# Questions to a Nanobody Facing the DjlA N-Terminal Domain

The target is the co-chaperone DjlA N-terminal domain-containing protein, from a marine metagenome; the sequence shown may be one domain of it.

Target sequence: MVKNNQNEIDWIDHYGFILVAYAHMTDWYLADSELQVISEKMEFLLSSSNQPYESDQVAQKLIKVISRYESYKKEGDKMEALFKSCTTLNNEPWFDNLASALLLENLAEIAEADRKIEKTEIQFLKNIADVFGVSPPRI

Starting nanobody: EVQLVESGGGQVETGGSLRLSCQASGSDLEDLIVAWFRQRPGKEREFVATIGIYGGYTTYGSSVKGRFTISRDNAKSTVYLQMNSLKPEDTAVYYCYAVEGDDDSWGQGTQVTVSS

Predicted complex (target, then binder):
């Protein structure tokens, strides 16, 4: 069975994890406004793909991603998991410089969702952009 | 393993209100992310609302935002869905859904019927 031919769930898990981790790690609180943006971005990505995800499957996926993120006990473990997801997503054949720039714009939108931009949000955005080898968006 | 039991469904007139309850057992509610889904007649199951582990975040489906409110009471191991300004299109079986780590569980559902 050719696993990577039909396994789009792997990339959406990592994409969703990056969004959730970024939103939470800046002030250790996942704001309703940030979660709304995350949900909209994941739904848009799946509606723009050729994929069979129904809307309830997207919601179930996001809920599981959040649960896995929260199961990490220490802040360092959450950070390590965040950057492991970044490197894993960056290895996807379709994940080119345009795709990475779009993900970084989504992170910037999350950072602005509650009208607060923390110093840590700026630094994490720069660090994630470094993993992808692209310039971070200004926020 | 988490077990979920929904209650509070029933029949109500358009414009009315109902409060659904989802009681969790087999795990501490505070360790769970809980959501409500619904399945309208002849439709696929759809997302309604979710509440995070500490109750610090909530998300709603666009068709219910502003009318429904999800909340939790960890001491009673119960999650609530307050449904206001009900419409006939809210008629559905409502399911409680919970996740702990990689494990998920569904309740058996409770019927809500909104009459004209």
């Amino acid at each position: 069975m050719v696993k990577n031919n039909q396994n789009e769930i792997d990339w959406i898990d990592h994409y969703g994890f990056i969004l959730v981790a970024y939103a939470h790690m800046t002030d250790w609180y996942l704001a309703d406004s940030e979660l709304q943006v995350i949900s909209e971005k994941m739904e848009f990505l799946l509606s723009s793909s050729n994929q069979p995800y129904e809307s309830d499957q997207v919601a179930q996926k996001l809920i599981k991603v959040i649960s896995r993120y929260e199961s990490y006990k220490k802040e360092g473990d959450k950070m390590e998991a965040l950057f492991k997801s970044c490197t894993t997503l960056n290895n996807e054949p379709w994940f080119d410089n345009l795709a990475s720039a779009l993900l970084l714009e989504n992170l910037a939108e999350i950072a602005e969702a509650d009208r607060k931009i923390e110093k840590t949000e700026i630094q994490f955005l720069k660090n994630i952009a470094d993993v992808f080898g692209v310039s971070p968006p200004r926020i | 393993e988490v077990q979920l039991v929904e209650s509070g469904g029933g029949q109500v007139e358009t414009g009315g209100s109902l409060r659904l309850s989802c009681q969790a057992s087999g795990s501490d509610l505070e360790d769970l992310i809980v959501a409500w889904f619904r399945q309208r007649p002849g439709k696929e199951r759809e997302f309604v609302a979710t509440i995070g582990i500490y109750g610090g975040y909530t998300t709603y489906g666009s068709s219910v935002k502003g009318r429904f409110t999800i909340s939790r009471d960890n001491a009673k191991s119960t999650v609530y869905l307050q449904m206001n300004s009900l419409k006939p299109e809210d008629t559905a079986v409502y399911y409680c859904y919970a996740v702990e780590g990689d494990d998920d569980s569904w309740g058996q559902g409770t019927q809500v019927t909104v009459s004209s």

Nothing in these pages has been made or tried in a laboratory: the structures and the effects on binding alike are computed predictions. Residues are numbered sequentially along each chain shown.

## 1. Y57F

Q: We begin in the binder's CDR2. Y57 rests against the target's L30, L35 and I66, a greasy patch formed by a loop residue and two helix residues. The swap is Y57F, which removes a hydroxyl and keeps the ring. How do we classify its effect on predicted binding: increased, decreased or unchanged?

A: Unchanged, by prediction; the running best keeps Y57. F57 still sits against L35 and I66 but lets go of L30, while the binder's I53 gains a backbone H-bond to E70. The hydroxyl probably matters little here, since the aromatic ring can cover a nonpolar patch without it.

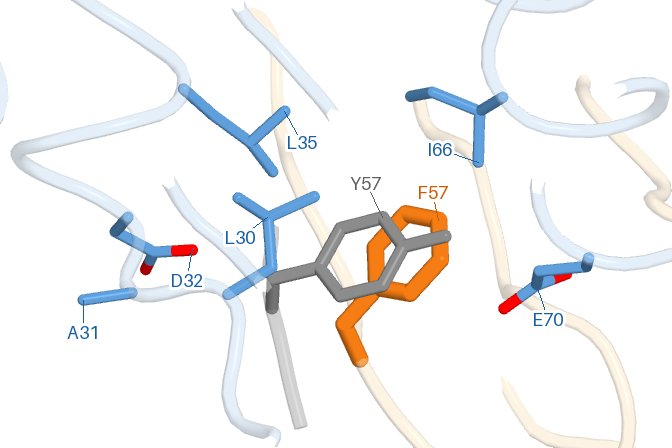
Y57F close-up, with the old side chain in gray, the new one in orange and target residues L30, A31, D32, L35, I66 and E70 in blue. In every panel, a dashed line is a polar contact in that particular model; the discussion ignores those that don't recur across predictions.

## 2. Y97R

Q: Now to CDR3. Y97 lies against Q60 and I63 on a target helix. The swap is Y97R, a long, positively charged chain in place of an aromatic one. Is this design a stronger or a weaker candidate for binding the target?

A: Weaker, it seems, and by a large predicted margin. Y97 stays in the running best. The model finds no placement of this design that we can trust, so there are no new contacts to read. The likely trouble is that R97 gives up the ring that covered I63 and brings a charge instead, though this swap alone cannot tell us which change matters more.

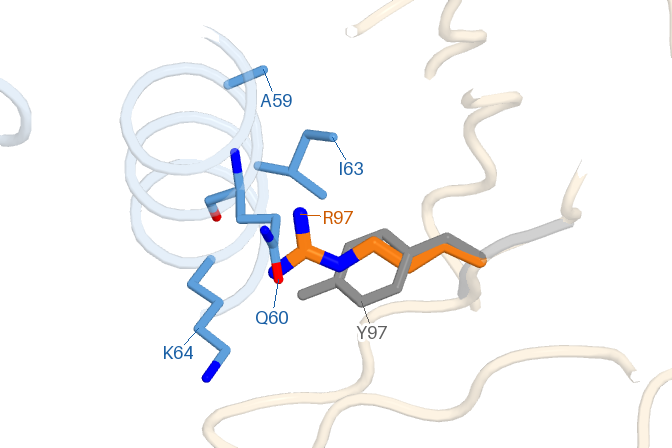
Y97R close-up, with the variant laid onto the earlier design's pose and target residues A59, Q60, I63 and K64 drawn.

## 3. A35G

Q: A35 sits in CDR1 and only grazes the target's I63. The swap is A35G, which takes away a single methyl group. Assume it is introduced: is binding to the target predicted to drop?

A: Yes, it is predicted to drop, and steeply. The running best keeps A35. Again the modelled complex is too uncertain to give usable contacts. One light touch on I63 hardly explains so large a loss. Glycine is more flexible than alanine, so a loosened CDR1 is a possible cause, but that is an inference and the contacts do not show it.

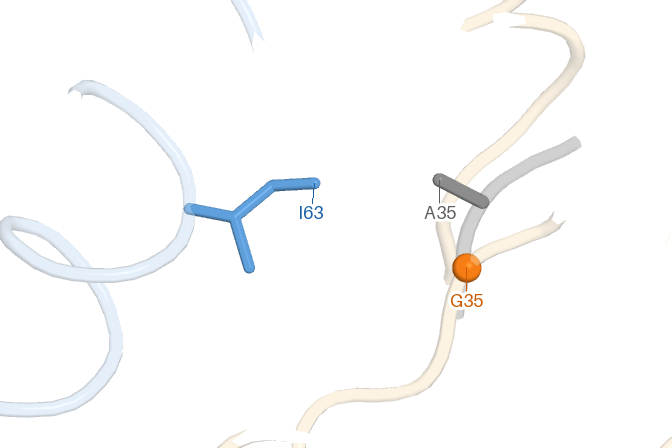
A35G close-up, with target residue I63 drawn.

## 4. V99Y

Q: Back in CDR3, V99 nestles against I63, K64 and S67, all on one target helix. The swap is V99Y, from a small aliphatic side chain to a large aromatic one with a hydroxyl. Does predicted binding come out increased, decreased or unchanged?

A: Decreased, according to the prediction, and plainly so. V99 remains in the running best. No reliable pose comes back for Y99, so we cannot say what it touches. The simplest inference concerns size: a side chain this much larger may not fit where valine did.

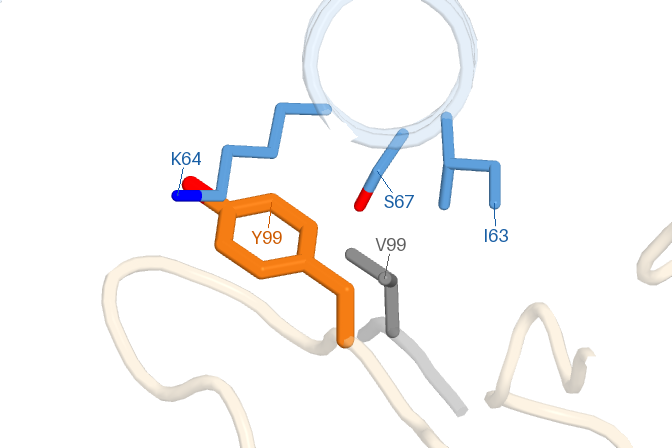
V99Y close-up, with target residues I63, K64 and S67 drawn.

## 5. T58P

Q: T58, in CDR2, just brushes D32 on a target helix. The swap is T58P, which puts proline's rigid ring into the loop. Would this design be the stronger candidate for binding, or the weaker?

A: The weaker, it seems, with a large predicted loss. The running best holds on to T58. The model cannot place this design with any confidence. The slight contact with D32 is a poor explanation for such a fall. Proline restricts the backbone, so a disturbed CDR2 is the likelier reason, though it remains a guess.

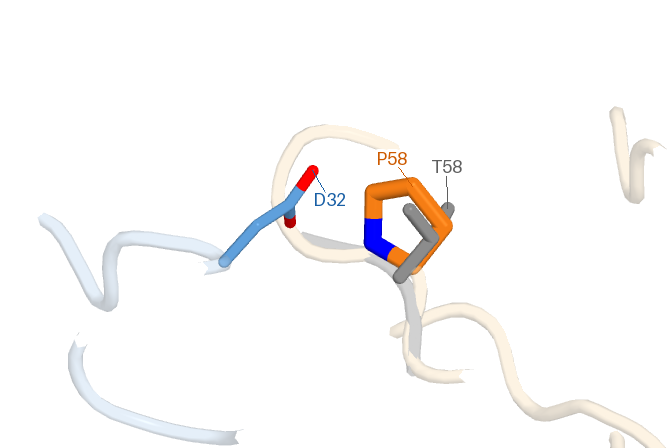
T58P close-up, with the variant laid onto the earlier design's pose and target residue D32 drawn.

## 6. Y97L

Q: We return to Y97 in CDR3, which sits against Q60 and I63. This time the swap is Y97L: the side chain stays greasy and uncharged, but the ring is gone. Suppose we make it. Should we expect predicted binding to fall?

A: Yes, a large drop is predicted, and Y97 stays where it is. Once more no dependable pose emerges, so the new contacts are unknown. This design does help us read Y97R, however. L97 brings no charge and still does badly, so the lost aromatic ring is a plausible common cause. Being hydrophobic does not seem to be enough here.

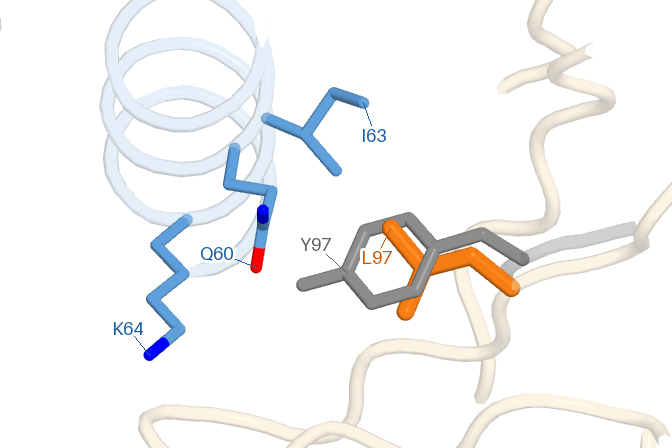
Y97L close-up, with target residues Q60, I63 and K64 drawn.

## 7. D104N

Q: D104, also in CDR3, rests against the target's K64 and forms a salt bridge with it. The swap is D104N, nearly the same size but without the negative charge. Is the effect on predicted binding an increase, a decrease or no change?

A: A decrease is predicted, a plain one, and the running best keeps D104. The contact with K64 disappears, and N104 makes an H-bond to the target's Q6 instead. Opposite charges attract, so the likely reason is the lost pairing with lysine, which one H-bond to a neutral residue does not appear to repay.

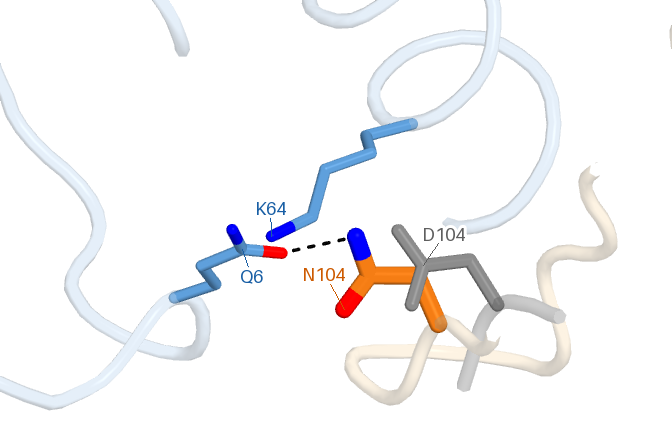
D104N close-up, with target residues Q6 and K64 drawn.

## 8. G56A

Q: G56 is in CDR2 and has no steady contact with the target. The swap is G56A, which adds one methyl group. Stronger candidate for binding, or weaker?

A: Neither; the two are predicted to be about equivalent, and G56 is kept. A56 does no more than skim the target's Y29. So small a contact would not be expected to add much, and the loop seems to accept the extra methyl.

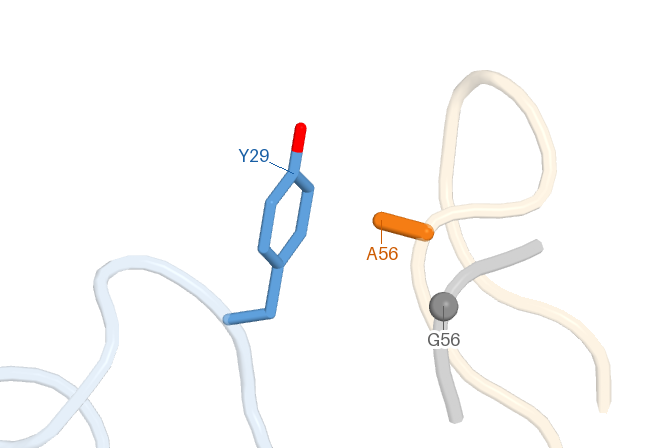
G56A close-up, with target residue Y29 drawn.

## 9. I33V

Q: I33, in CDR1, lies against I63, I66 and S67 on the target's helices. The swap is I33V, which trims the side chain by one carbon and leaves it branched and greasy. With V33 in place, is binding to the target predicted to drop?

A: No, it is predicted to rise, and plainly. V33 is carried forward into the running best. The surprise is in the contacts: V33 keeps I63 and S67 but loses I66, so the contact list is shorter and does not explain the gain. Perhaps the slightly smaller side chain fits better, but that is only an inference.

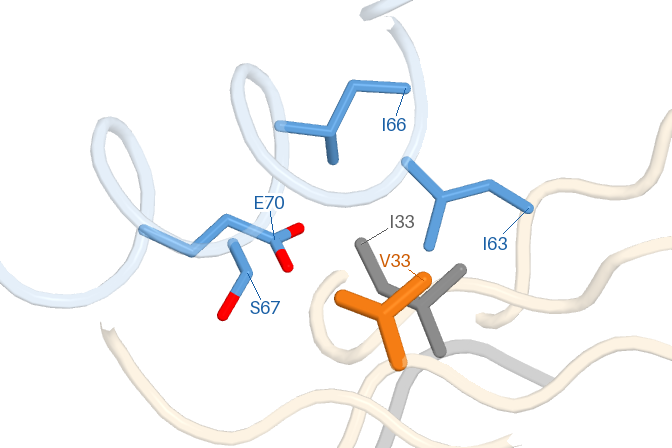
I33V close-up, with target residues I63, I66, S67 and E70 drawn.

## 10. D104L

Q: With V33 in the running best, we revisit D104, which still contacts K64 and holds a salt bridge to it. The swap is D104L, replacing the charge with a greasy side chain. How would we classify the change in predicted binding?

A: Decreased, and by a wide predicted margin, so D104 stays. The model offers no pose worth interpreting. The result agrees with D104N: both swaps remove the negative charge that faces K64, and both are predicted to bind less well. A nonpolar side chain cannot pair with lysine's charge.

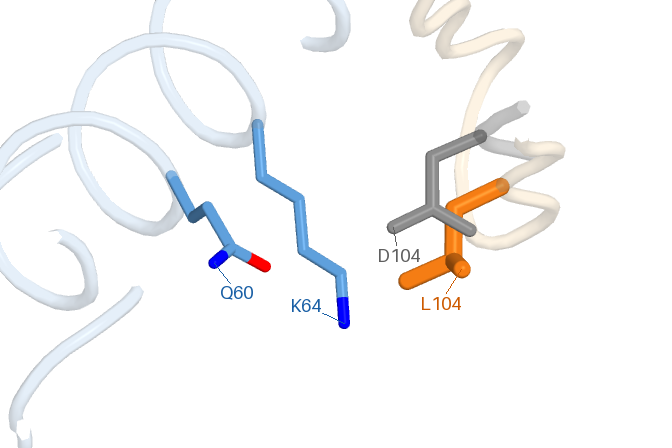
D104L close-up, with target residues Q60 and K64 drawn.

## 11. Y54F

Q: Y54 is in CDR2 and shows no steady contact with the target in the running best. The swap is Y54F, again the loss of a single hydroxyl. Does it make a stronger candidate or a weaker one?

A: Neither, it seems; the prediction puts them level, and Y54 is retained. Yet the model does show new contacts: F54 leans on E70, and its backbone forms an H-bond to that same residue. Why these bring no predicted benefit is not clear from the contacts. New contacts on a list need not mean tighter binding.

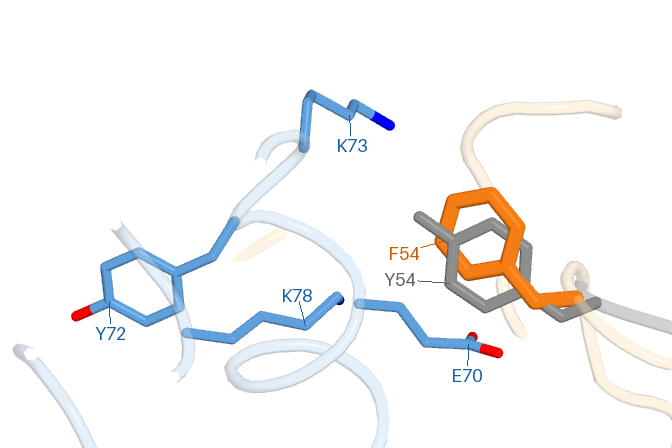
Y54F close-up, with target residues E70, Y72, K73 and K78 drawn.

## 12. V99T

Q: V99 comes up again, seated against I63, K64 and S67. The swap is V99T, close to valine in size and shape but carrying a hydroxyl. If it is introduced, is predicted binding expected to drop?

A: Yes, a plain drop is predicted, and the running best keeps V99. T99 still touches I63 and K64, and its backbone gains an H-bond to S67. Size can hardly be the objection this time, so polarity is the likelier one: a hydroxyl beside I63 suits the spot less well than a purely greasy side chain. V99Y, which also brings a hydroxyl, fits that reading, with its bulk as a possible second fault.

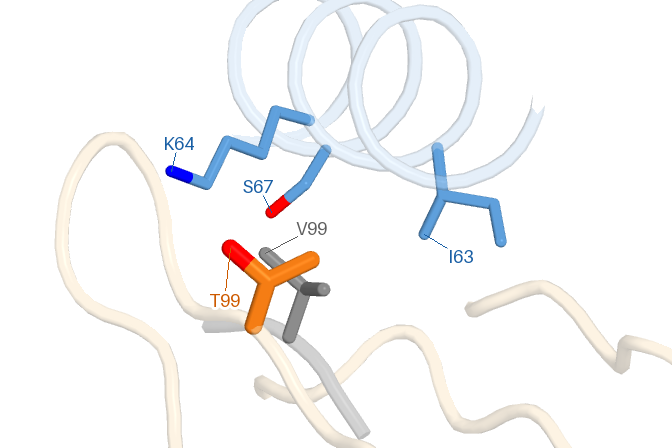
V99T close-up, with target residues I63, K64 and S67 drawn.

## 13. I53M

Q: I53, in CDR2, sits against E70 on a target helix. The swap is I53M, from a branched side chain to a longer, unbranched and more flexible one. Is predicted binding increased, decreased or unchanged?

A: Increased, the prediction says, and plainly. M53 joins V33 in the running best. M53 keeps its contact with E70 and adds a backbone H-bond to it, while elsewhere the binder's K65 forms a salt bridge with the target's D32. Methionine's flexibility may help it settle against E70, but the model does not separate that from the K65 pairing.

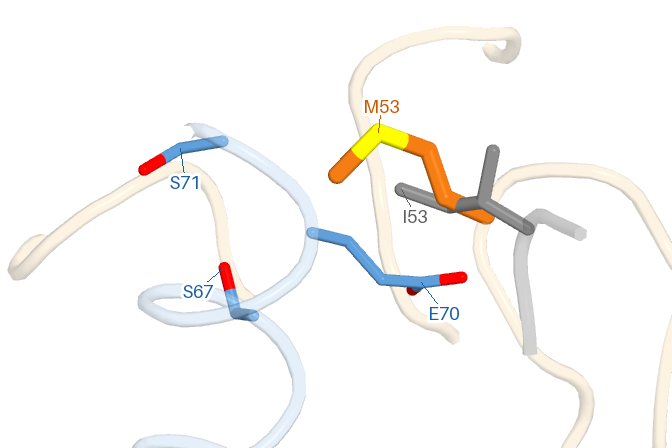
I53M close-up, with target residues S67, E70 and S71 drawn.

## 14. Y57I

Q: We come back to Y57, which covers L30, L35 and I66. The swap is Y57I, trading the aromatic ring for a smaller, branched aliphatic side chain. On the running best, with V33 and M53, does this make a stronger or a weaker candidate?

A: Stronger, it seems, by a plain predicted margin. I57 is carried forward. It touches L30, I66 and E70 and gives up L35. Elsewhere in the binder, T50 now meets I63, T59 makes an H-bond to Q36, and the backbone of Y60 makes another to Q36. A compact greasy side chain suits L30 and I66, and its smaller size may let the neighbors come closer, though that last step is an inference.

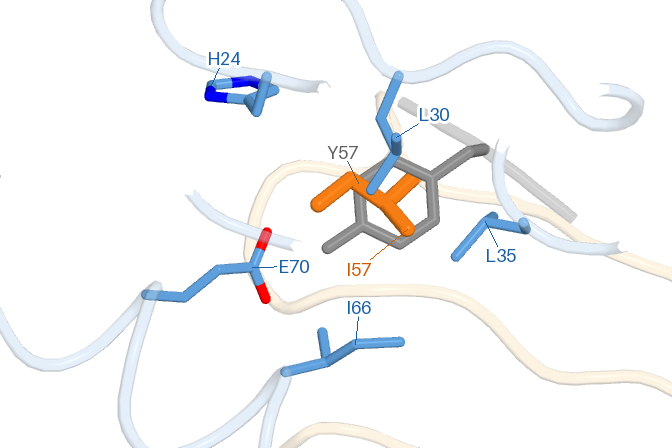
Y57I close-up, with target residues H24, L30, L35, I66 and E70 drawn.

## 15. E100K

Q: E100, in CDR3, only skims S67. The swap is E100K, a full reversal of charge. Is binding to the target predicted to drop?

A: No, it is predicted to stay level, and E100 is kept. K100 touches S67 just as lightly. Elsewhere, the binder's E44 gains an H-bond to S55, while W106 loses its contact with Q60. With so little contact before or after, the charge at this position probably has little to act on.

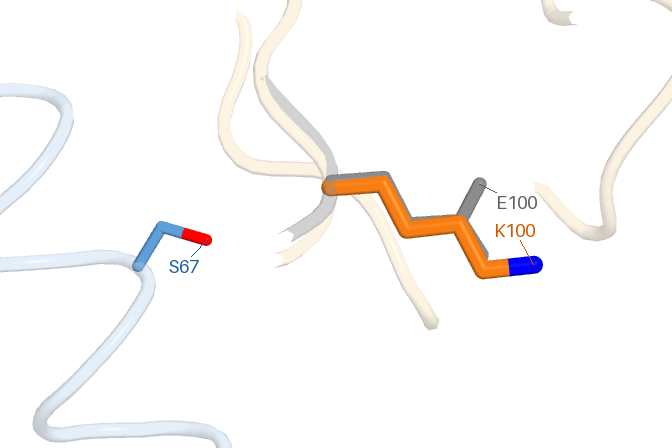
E100K close-up, with target residue S67 drawn.

## 16. D102Q

Q: D102, in CDR3, makes only a faint contact with K64 in the running best. The swap is D102Q, which gives up the negative charge for a longer, neutral side chain. Where does predicted binding go: up, down or nowhere?

A: Nowhere; it is predicted to be unchanged, and D102 stays. Q102 reaches a different part of the target and rests against I9. Since D102 has no salt bridge in the running best, little charge pairing is lost, which fits the level result.

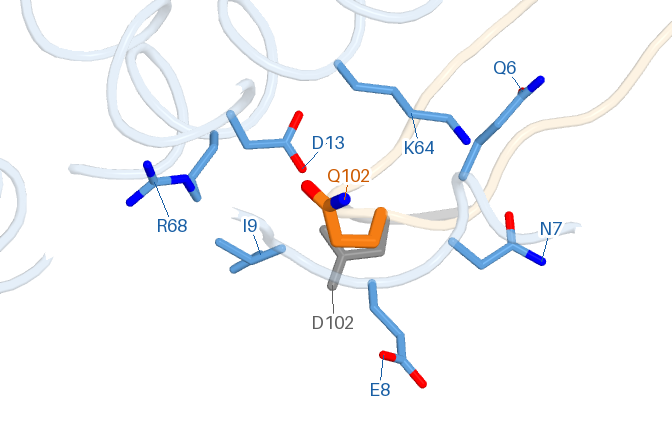
D102Q close-up, with target residues Q6, N7, E8, I9, D13, K64 and R68 drawn.

## The design that stands at the end

Final sequence: EVQLVESGGGQVETGGSLRLSCQASGSDLEDLVVAWFRQRPGKEREFVATIGMYGGITTYGSSVKGRFTISRDNAKSTVYLQMNSLKPEDTAVYYCYAVEGDDDSWGQGTQVTVSS

The overall best carries three swaps, I33V, I53M and Y57I, and is predicted to bind far better than the starting nanobody. Its modelled interface is a confident one. V33 once again touches I66 as well as I63 and S67, and Y54, never swapped in this design, now makes H-bonds to K73 and to the backbone of E70.

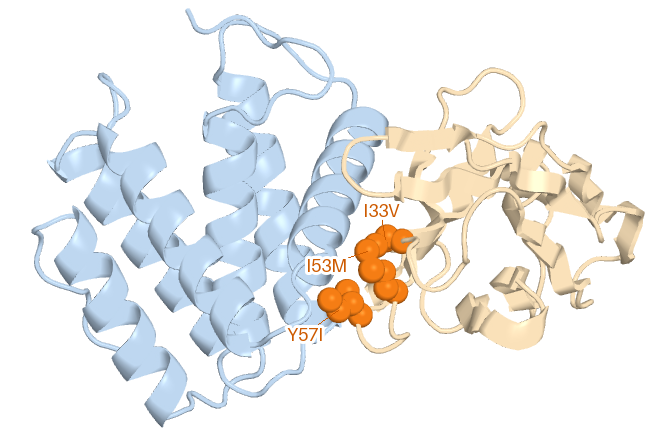
The whole final complex, with the target in pale blue, the binder in pale orange and the side chains that differ from the start as orange spheres.

## What this target wants from a binder

The target offers a greasy helical strip around I63 and I66, edged by charged residues such as K64, E70 and D32. The predictions favor small, purely aliphatic side chains at 33 and 99: valine does best at both among those tried, and at 99 both threonine and tyrosine cost binding. Position 97 wants tyrosine's aromatic ring, since neither leucine nor arginine replaces it.

Position 104 wants a negative charge to meet K64. At 53, methionine is favored over isoleucine beside E70. At 57, isoleucine is favored over tyrosine, while phenylalanine merely matched tyrosine in an earlier background.

Avoid glycine at 35 and proline at 58; both positions barely meet the target, so their importance may lie in the binder's own shape. The single swaps tried at 54, 56, 100 and 102 made no predicted difference, which makes those positions look tolerant. F37, R45 and F47 also line the modelled interface, but no swap tests them, so keeping them is the cautious choice.